Student: The target is the transposase IS200-like domain-containing protein from Candidatus Raymondbacteria bacterium RIFOXYD12_FULL_49_13: MIHYNIHSFENTKPFLITPLALMCCENLMKCHAEKKIVIHAFCLMPNHLHLCVDGVFEKTKSVVDRWKSFTTHESWKHGWKGKLWQERYLPKEINSEKGESEVMEYVLWNPERAGLVSIWKEWPYWAEPPYGKIGWRKTGEAVSGLAPIETKT

The starting nanobody, numbered sequentially: QVQLQESGGGLVQAGGSLRLSCAASGSDFIILGAGWYRQAPGKQRELVAHSTLRGITKYADSVKGRFTISRDNAKNTVYLQMNSLKPEDTAVYYCNAHVIYDDVDTGDYWGQGTQVTVSS

This is the structural model for those sequences.
Amino acid sequence: MIHYNIHSFENTKPFLITPLALMCCENLMKCHAEKKIVIHAFCLMPNHLHLCVDGVFEKTKSVVDRWKSFTTHESWKHGWKGKLWQERYLPKEINSEKGESEVMEYVLWNPERAGLVSIWKEWPYWAEPPYGKIGWRKTGEAVSGLAPIETKT
Amino acid sequence: QVQLQESGGGLVQAGGSLRLSCAASGSDFIILGAGWYRQAPGKQRELVAHSTLRGITKYADSVKGRFTISRDNAKNTVYLQMNSLKPEDTAVYYCNAHVIYDDVDTGDYWGQGTQVTVSS
């Protein structure tokens, strides 16, 4: 498993813009559904993305780079200007099931650790795609305590 | 970088108790998971107890009900309370910690081990 930490350009907070954050999250779900990349979990913070994917850095880097480019272009439709992401990002390879589980727990806990919500499930911008758990959608037992963001386009 | 230092090992009579401590030191880090492993002479290293970030514990069947793992996050210290000790618990006990720092970079660290000897 690879854990990516991908920061916004200059650590700005583009993901406080609800339509922009939802675009990024929905496109990650699309990449997973189309099998371009197998996503174990992600959490989109106000200024960075934690992304856990199956595979190795060499095989997943090009998909992540294309996703960064695509979401940058789409962000301009939501009022963002210029670069969305830092060019460089910090990948880490995790080589055990126990280590993978522990990193994914940390990734999903991030909004609670940062004090954005009292309970991490209250944060909208997280998912565990293999289990159909999606923080910004009302289907299933997703997030309690936050007003759901409607995904109607 | 993180360093792990075990303490609390030694010689004890069967039926006795020991408390192992593992102090983690280093730059800013978060312990994601930590545990105790043991290795007796001529045997493979085996898991004794493990605790996750959110406090979920797992124990080897041979120690359930006798050993308790706990964590003090303020001190970055992991404990193993060992009660009702048996001669078959004799081993070198190793602390293991899986940590994260810089919000992405992870490491898996081991202590040097502490000897536990249980005499009959």
């Amino acid at each position: 498993m690879i854990h990516y930490n991908i920061h916004s350009f200059e650590n700005t907070k583009p993901f406080l813009i609800t339509p922009l954050a939802l675009m990024c999250c929905e496109n990650l779900m699309k990449c997973h559904a189309e099998k371009k990349i197998v996503i174990h979990a992600f959490c989109l913070m106000p200024n960075h993305l934690h992304l856990c994917v199956d595979g190795v850095f060499e095989k997943t880097k090009s998909v992540v780079d294309r996703w960064k480019s695509f979401t940058t272009h789409e962000s301009w439709k939501h009022g963002w200007k210029g670069k969305l992401w830092q060019e460089r990002y910090l990948p880490k390879e995790i080589n055990s099931e126990k280590g993978e589980s522990e990193v994914m727990e940390y990734v999903l806990w991030n909004p609670e650790r940062a004090g954005l919500v009292s309970i991490w499930k209250e944060w909208p911008y997280w998912a565990e795609p293999p289990y159909g758990k999606i923080g910004w959608r009302k289907t299933g037992e997703a997030v309690s305590g936050l007003a759901p963001i409607e995904t109607k386009t | 970088q993180v360093q792990l230092q075990e303490s609390g090992g030694g010689l004890v009579q069967a039926g006795g108790s020991l408390r192992l401590s593992c102090a983690a030191s280093g730059s800013d880090f978060i312990i994601l998971g930590a545990g105790w492993y043991r290795q007796a002479p001529g045997k493979q290293r085996e898991l004794v107890a493990h605790s996750t970030l959110r406090g979920i514990t797992k124990y080897a069947d041979s120690v359930k009900g006798r050993f308790t793992i706990s964590r003090d996050n303020a001190k970055n210290t992991v404990y193993l309370q060992m009660n009702s000790l048996k001669p078959e618990d004799t081993a070198v006990y190793y602390c293991n910690a899986h940590v994260i720092y810089d919000d992405v970079d992870t490491g898996d660290y081991w202590g040097q081990g502490t000897q536990v000897t249980v005499s009959s």

Tutor: All structures and binding effects here are computed predictions, not measurements.

Student: Do G55R and V104D sacrifice binding strength?

Tutor: No, predicted strength improves greatly, making this mutant the current lead. In CDR3, D104 keeps valine's contacts with target H3 and N5, leaves L90 and adds a hydrogen bond to N5, although binder D103 loses several. R55 in CDR2 has no steady partner. The new bond may help, but neither change is tested alone.

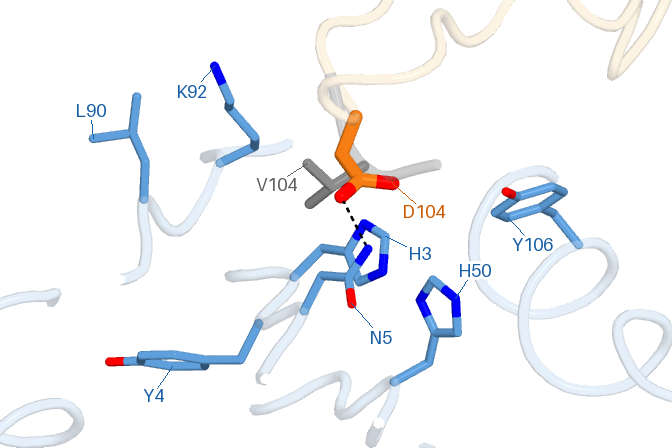
V104D near target H3, N5 and L90, with the old side chain gray, the new orange and target residues blue. In every panel, a dashed line is a polar contact in that particular model; the text counts only contacts that most of the models share.

Student: Does T52K with D104W improve binding?

Tutor: No, a large regression is predicted, with no reliable pose. Binder T52 and D104 hydrogen-bond to target E105 and N5 in the lead, and bulkier replacements may not fit there.

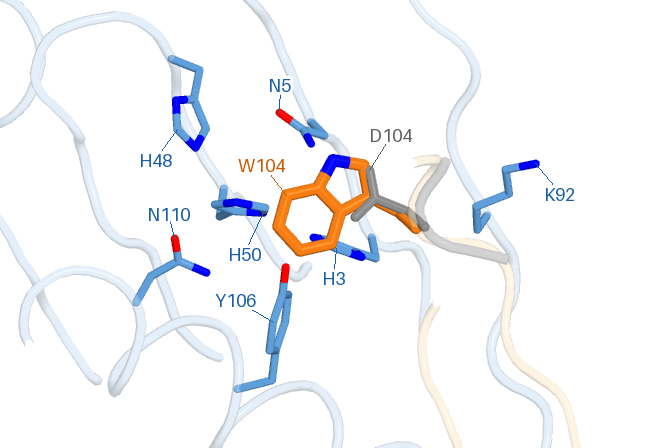
D104W overlaid on the earlier pose, near target H3, N5 and Y106.

Student: Is the binder worse after T52Y and R54N?

Tutor: Yes, much worse in the prediction, and its placement is uncertain. The lead's R54 forms a salt bridge with target E105 and lies against W120. Asparagine lacks that charge and reach, while tyrosine may crowd threonine's site.

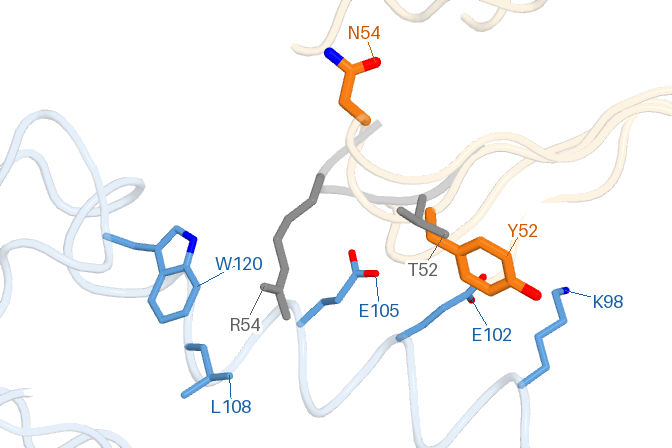
T52Y and R54N overlaid on the earlier pose, near target E105 and W120.

Student: Do L32Y and D108A cost binding strength?

Tutor: Yes, predicted strength falls sharply, and no convincing pose emerges. The lead's L32, in CDR1, nestles against target E102, V103 and Y106, where tyrosine may be too large. Binder D108 only grazes target K98.

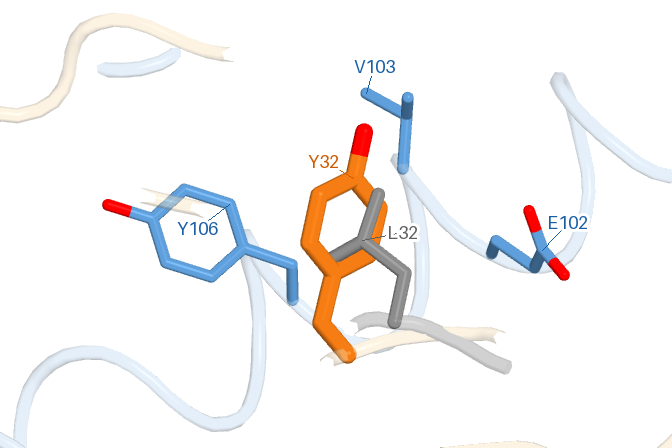
L32Y beside target E102, V103 and Y106.

Student: Is the L53P, N96D, D104E mutant an improvement?

Tutor: No, it is a large predicted setback. D96 gains a salt bridge with target K98, but P53 loses the backbone hydrogen bond to target E105, and E104 leaves target H3 and N5 for K92. Those losses plausibly outweigh the gain.

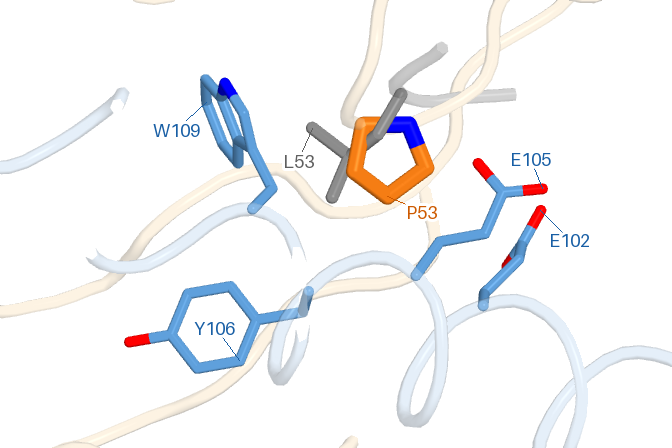
L53P beside target E105, Y106 and W109.

Student: Do I56S, D104G and D105S make a worse binder than the current lead?

Tutor: Yes, modelled binding is far worse. The CDR3 changes remove the hydrogen bond to target N5 and the salt bridge to K92, while S56 loses a faint touch on target E105. Losing both acidic groups may loosen the loop's hold.

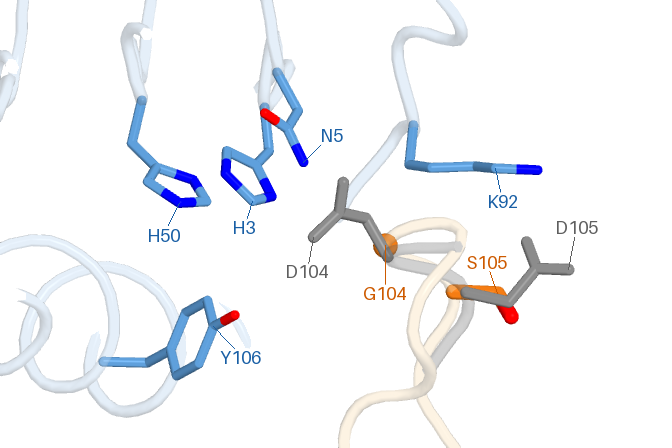
D104G and D105S near target H3, N5 and K92.

Student: Do L32R, G33N and H50I sacrifice strength?

Tutor: Yes, the predicted loss is large, without a dependable pose. All three original residues meet target E102, binder H50 through a hydrogen bond that isoleucine's side chain cannot make. Enlarging the other two may also cause crowding.

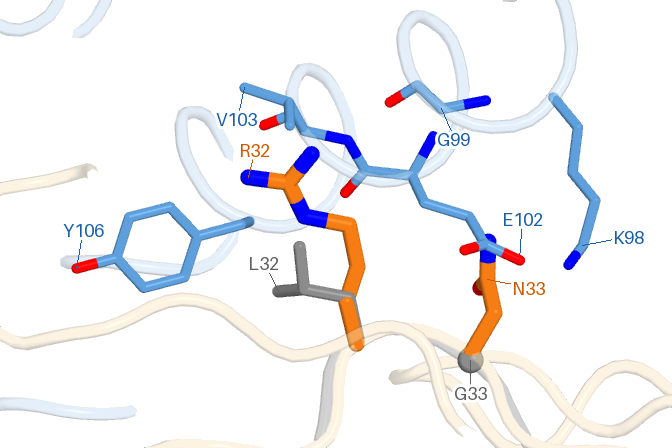
L32R and G33N overlaid on the earlier pose, near target E102, V103 and Y106.

Student: Does L53N with T106I represent an improvement?

Tutor: No, computed binding drops steeply. Polar N53 keeps target W109 but loses Y106 and the backbone bond to E105, suggesting this spot prefers a hydrocarbon side chain. Binder I106 makes only glancing contacts, and D104 loses its bond to target N5.

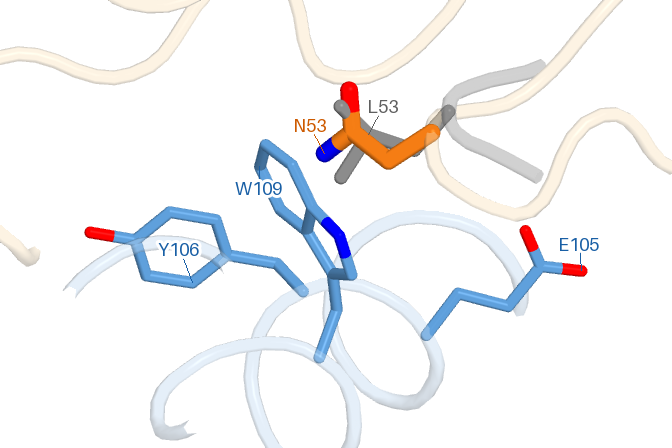
L53N beside target E105, Y106 and W109.

Student: Is binding worse after R54G and D104G?

Tutor: Yes, it is predicted to be worse. G54 retains the backbone bond to target E105 but gives up the salt bridge and W120 contact. G104 loses target H3 and N5. Either missing side chain could be responsible.

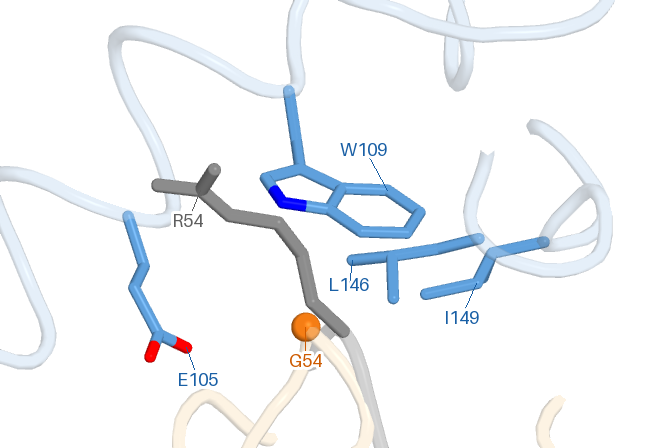
R54G, with the old binder overlaid on the new pose, near target E105 and W109.

Student: Do L32K, R54Y and I100T weaken binding?

Tutor: Yes, severely in the prediction, leaving no trustworthy pose. The lead's L32 and I100 both rest against target Y106. More polar replacements may suit that ring poorly, and Y54 cannot form arginine's salt bridge.

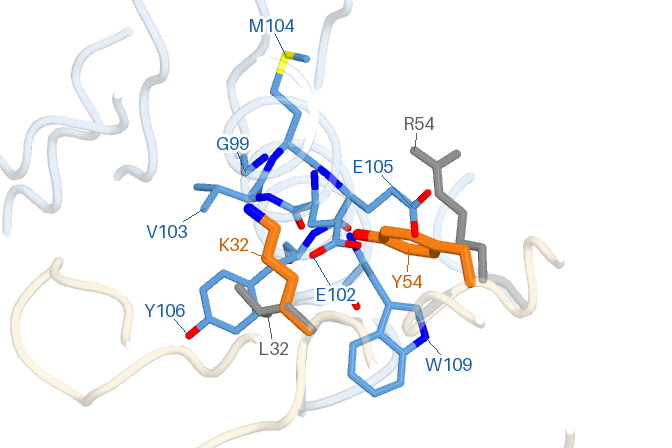
L32K and R54Y overlaid on the earlier pose, near target E102, E105 and Y106.

Student: Are I30H, L53A and D103S an improvement?

Tutor: No, a large regression is expected. H30 keeps target R113 and adds Y106, while S103 remains peripheral. Small A53 loses target Y106 and shifts its backbone bond from E105 to W109. Reduced hydrophobic contact there may contribute.

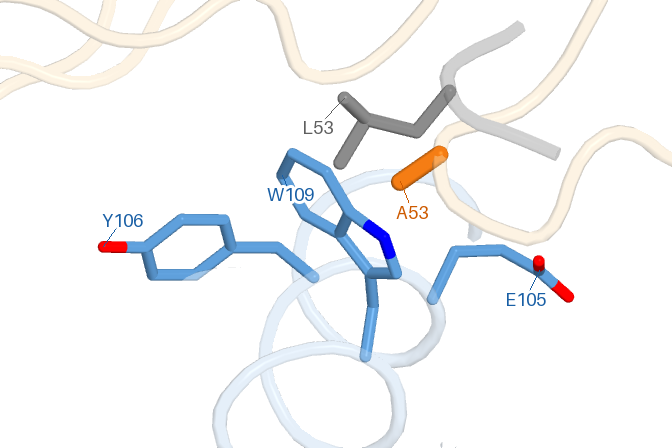
L53A beside target E105, Y106 and W109.

Student: Is the I100V, D104T mutant worse than the current lead?

Tutor: Yes, predicted binding is far worse. Yet V100 still meets target Y106, and T104 still hydrogen-bonds to target N5. Contacts with target H3 and K92 diminish while binder D103 gains hydrogen bonds, so the contacts do not readily explain the drop.

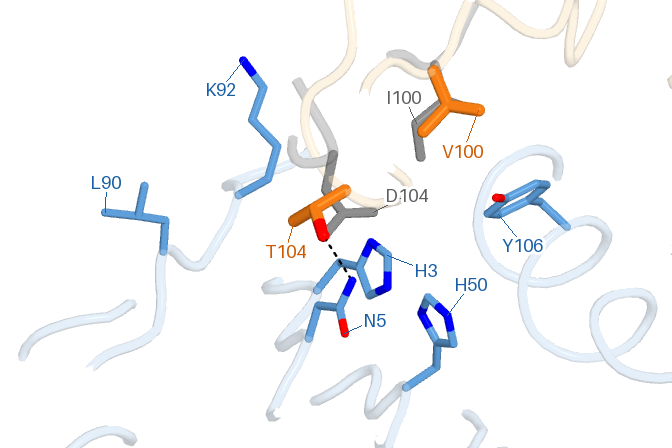
I100V and D104T near target H3, N5 and Y106.

Student: Do H98F and D105S sacrifice strength?

Tutor: No, predicted strength improves, and both changes join the lead. F98 trades a hydrogen bond for packing against target E102, keeping G99. S105 loses the salt bridge to target K92, while binder D108 gains one to target K98. The nonpolar ring may fit this helix surface better.

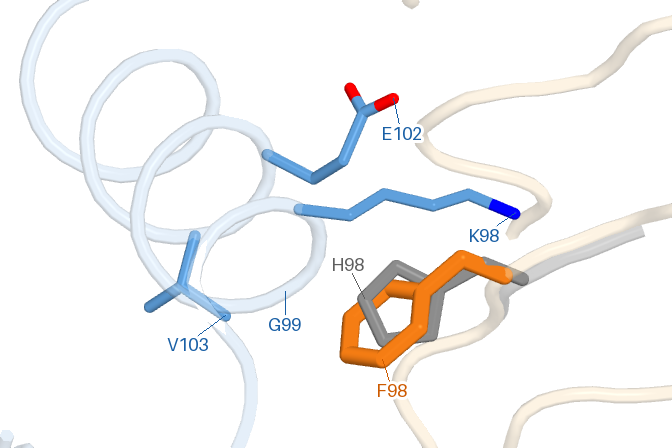
H98F beside target K98, G99 and E102.

Student: Do L32V, L53I and I100V improve binding?

Tutor: Yes, modelled binding improves, and this becomes the current lead. V32 exchanges target V103 for E105, I53 lies against target E105 and W109, and V100 keeps target Y106. Backbone bonds to target E105 disappear, but binder R54 now reaches target L108 and forms a salt bridge with E128. Together, these branched side chains may let the loops settle more snugly.

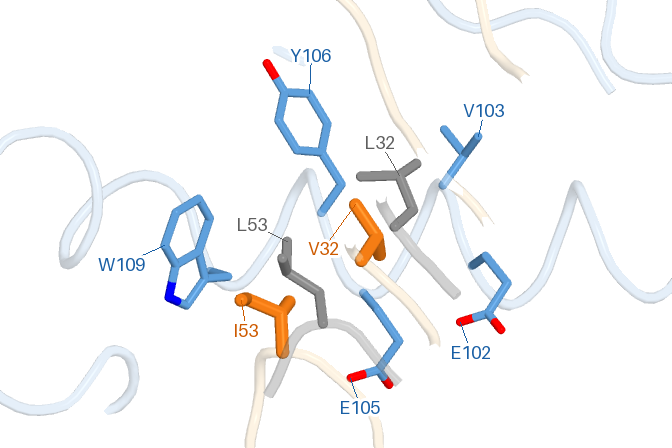
L32V and L53I near target E102, E105, Y106 and W109.

Student: Is the binder worse after R54H and S105Q?

Tutor: Yes, far worse by prediction. H54 hydrogen-bonds to target E105 and W120 but loses L108 and the salt bridges to E105 and E128. Q105 makes more contact with target K92, apparently too little to replace arginine's charge and reach.

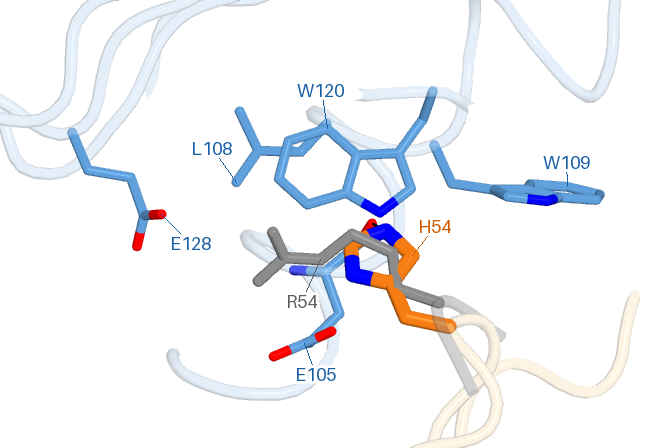
R54H among target E105, L108, W120 and E128.

Student: Do R55K and F98H give up strength?

Tutor: Yes, a great deal of predicted strength. In this lead, R55 forms a salt bridge with target E112, which lysine fails to keep despite its charge. H98 regains the hydrogen bond to target E102 but loses V103. Either change could matter.

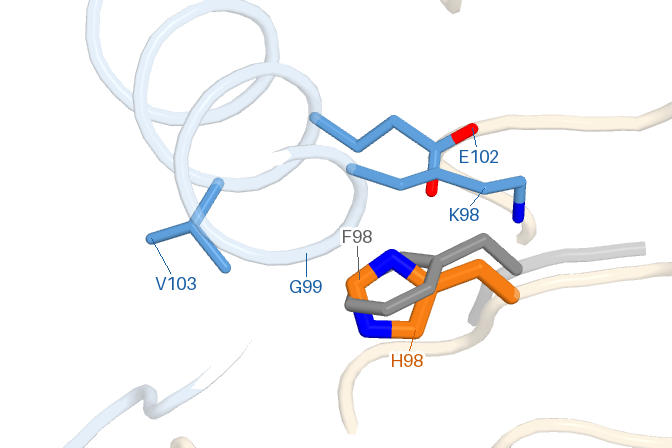
F98H beside target G99, E102 and V103.

Student: Is F98T with D103S an improvement?

Tutor: No, it is a large computed regression. F98 covers target G99, E102 and V103, whereas threonine reaches only E102. Binder residue 103 just brushes target K92 either way, so the missing ring is the likelier cause.

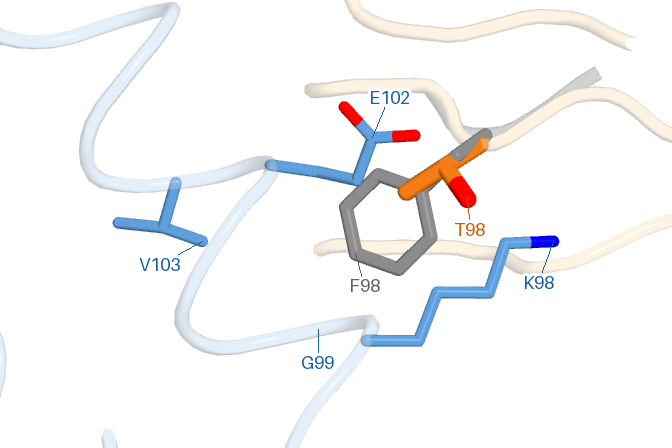
F98T beside target G99, E102 and V103.

Student: Which design comes out best overall?

Tutor: The one carrying L32V, L53I, G55R, H98F, I100V, V104D and D105S, predicted to bind far better than the start, with a confidently modelled interface: QVQLQESGGGLVQAGGSLRLSCAASGSDFIIVGAGWYRQAPGKQRELVAHSTIRRITKYADSVKGRFTISRDNAKNTVYLQMNSLKPEDTAVYYCNAFVVYDDDSTGDYWGQGTQVTVSS

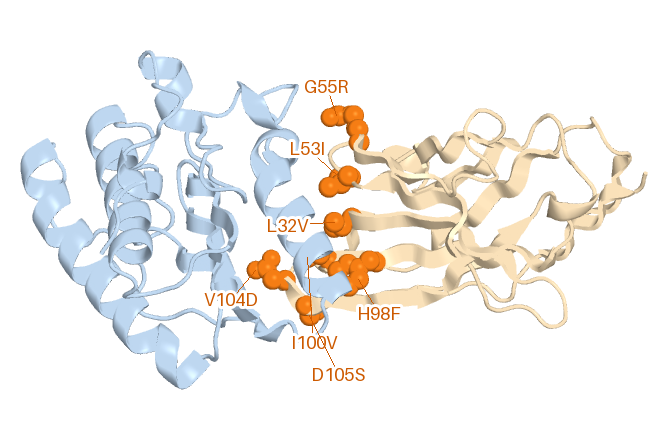
The final complex, with the target pale blue, the binder pale orange and changed side chains as orange spheres.

Student: What does this target want from a binder?

Tutor: The predictions favor compact hydrophobic side chains at binder positions 32, 53 and 100, and phenylalanine at 98, covering the target's helical surface from G99 to W109. They favor arginines at 54 and 55, facing target E105, E128 and E112, and aspartate at 104, hydrogen-bonding to target N5. Binder H50 and T52 add hydrogen bonds to target E102 and E105, while binder D102 and D108 pair with target R113 and K98.

They disfavor bulky or positively charged residues at binder positions 32 and 52, proline, alanine or asparagine at 53, and replacing R54, F98 or D104. Every mutant combines changes, so these preferences for individual positions remain inferences.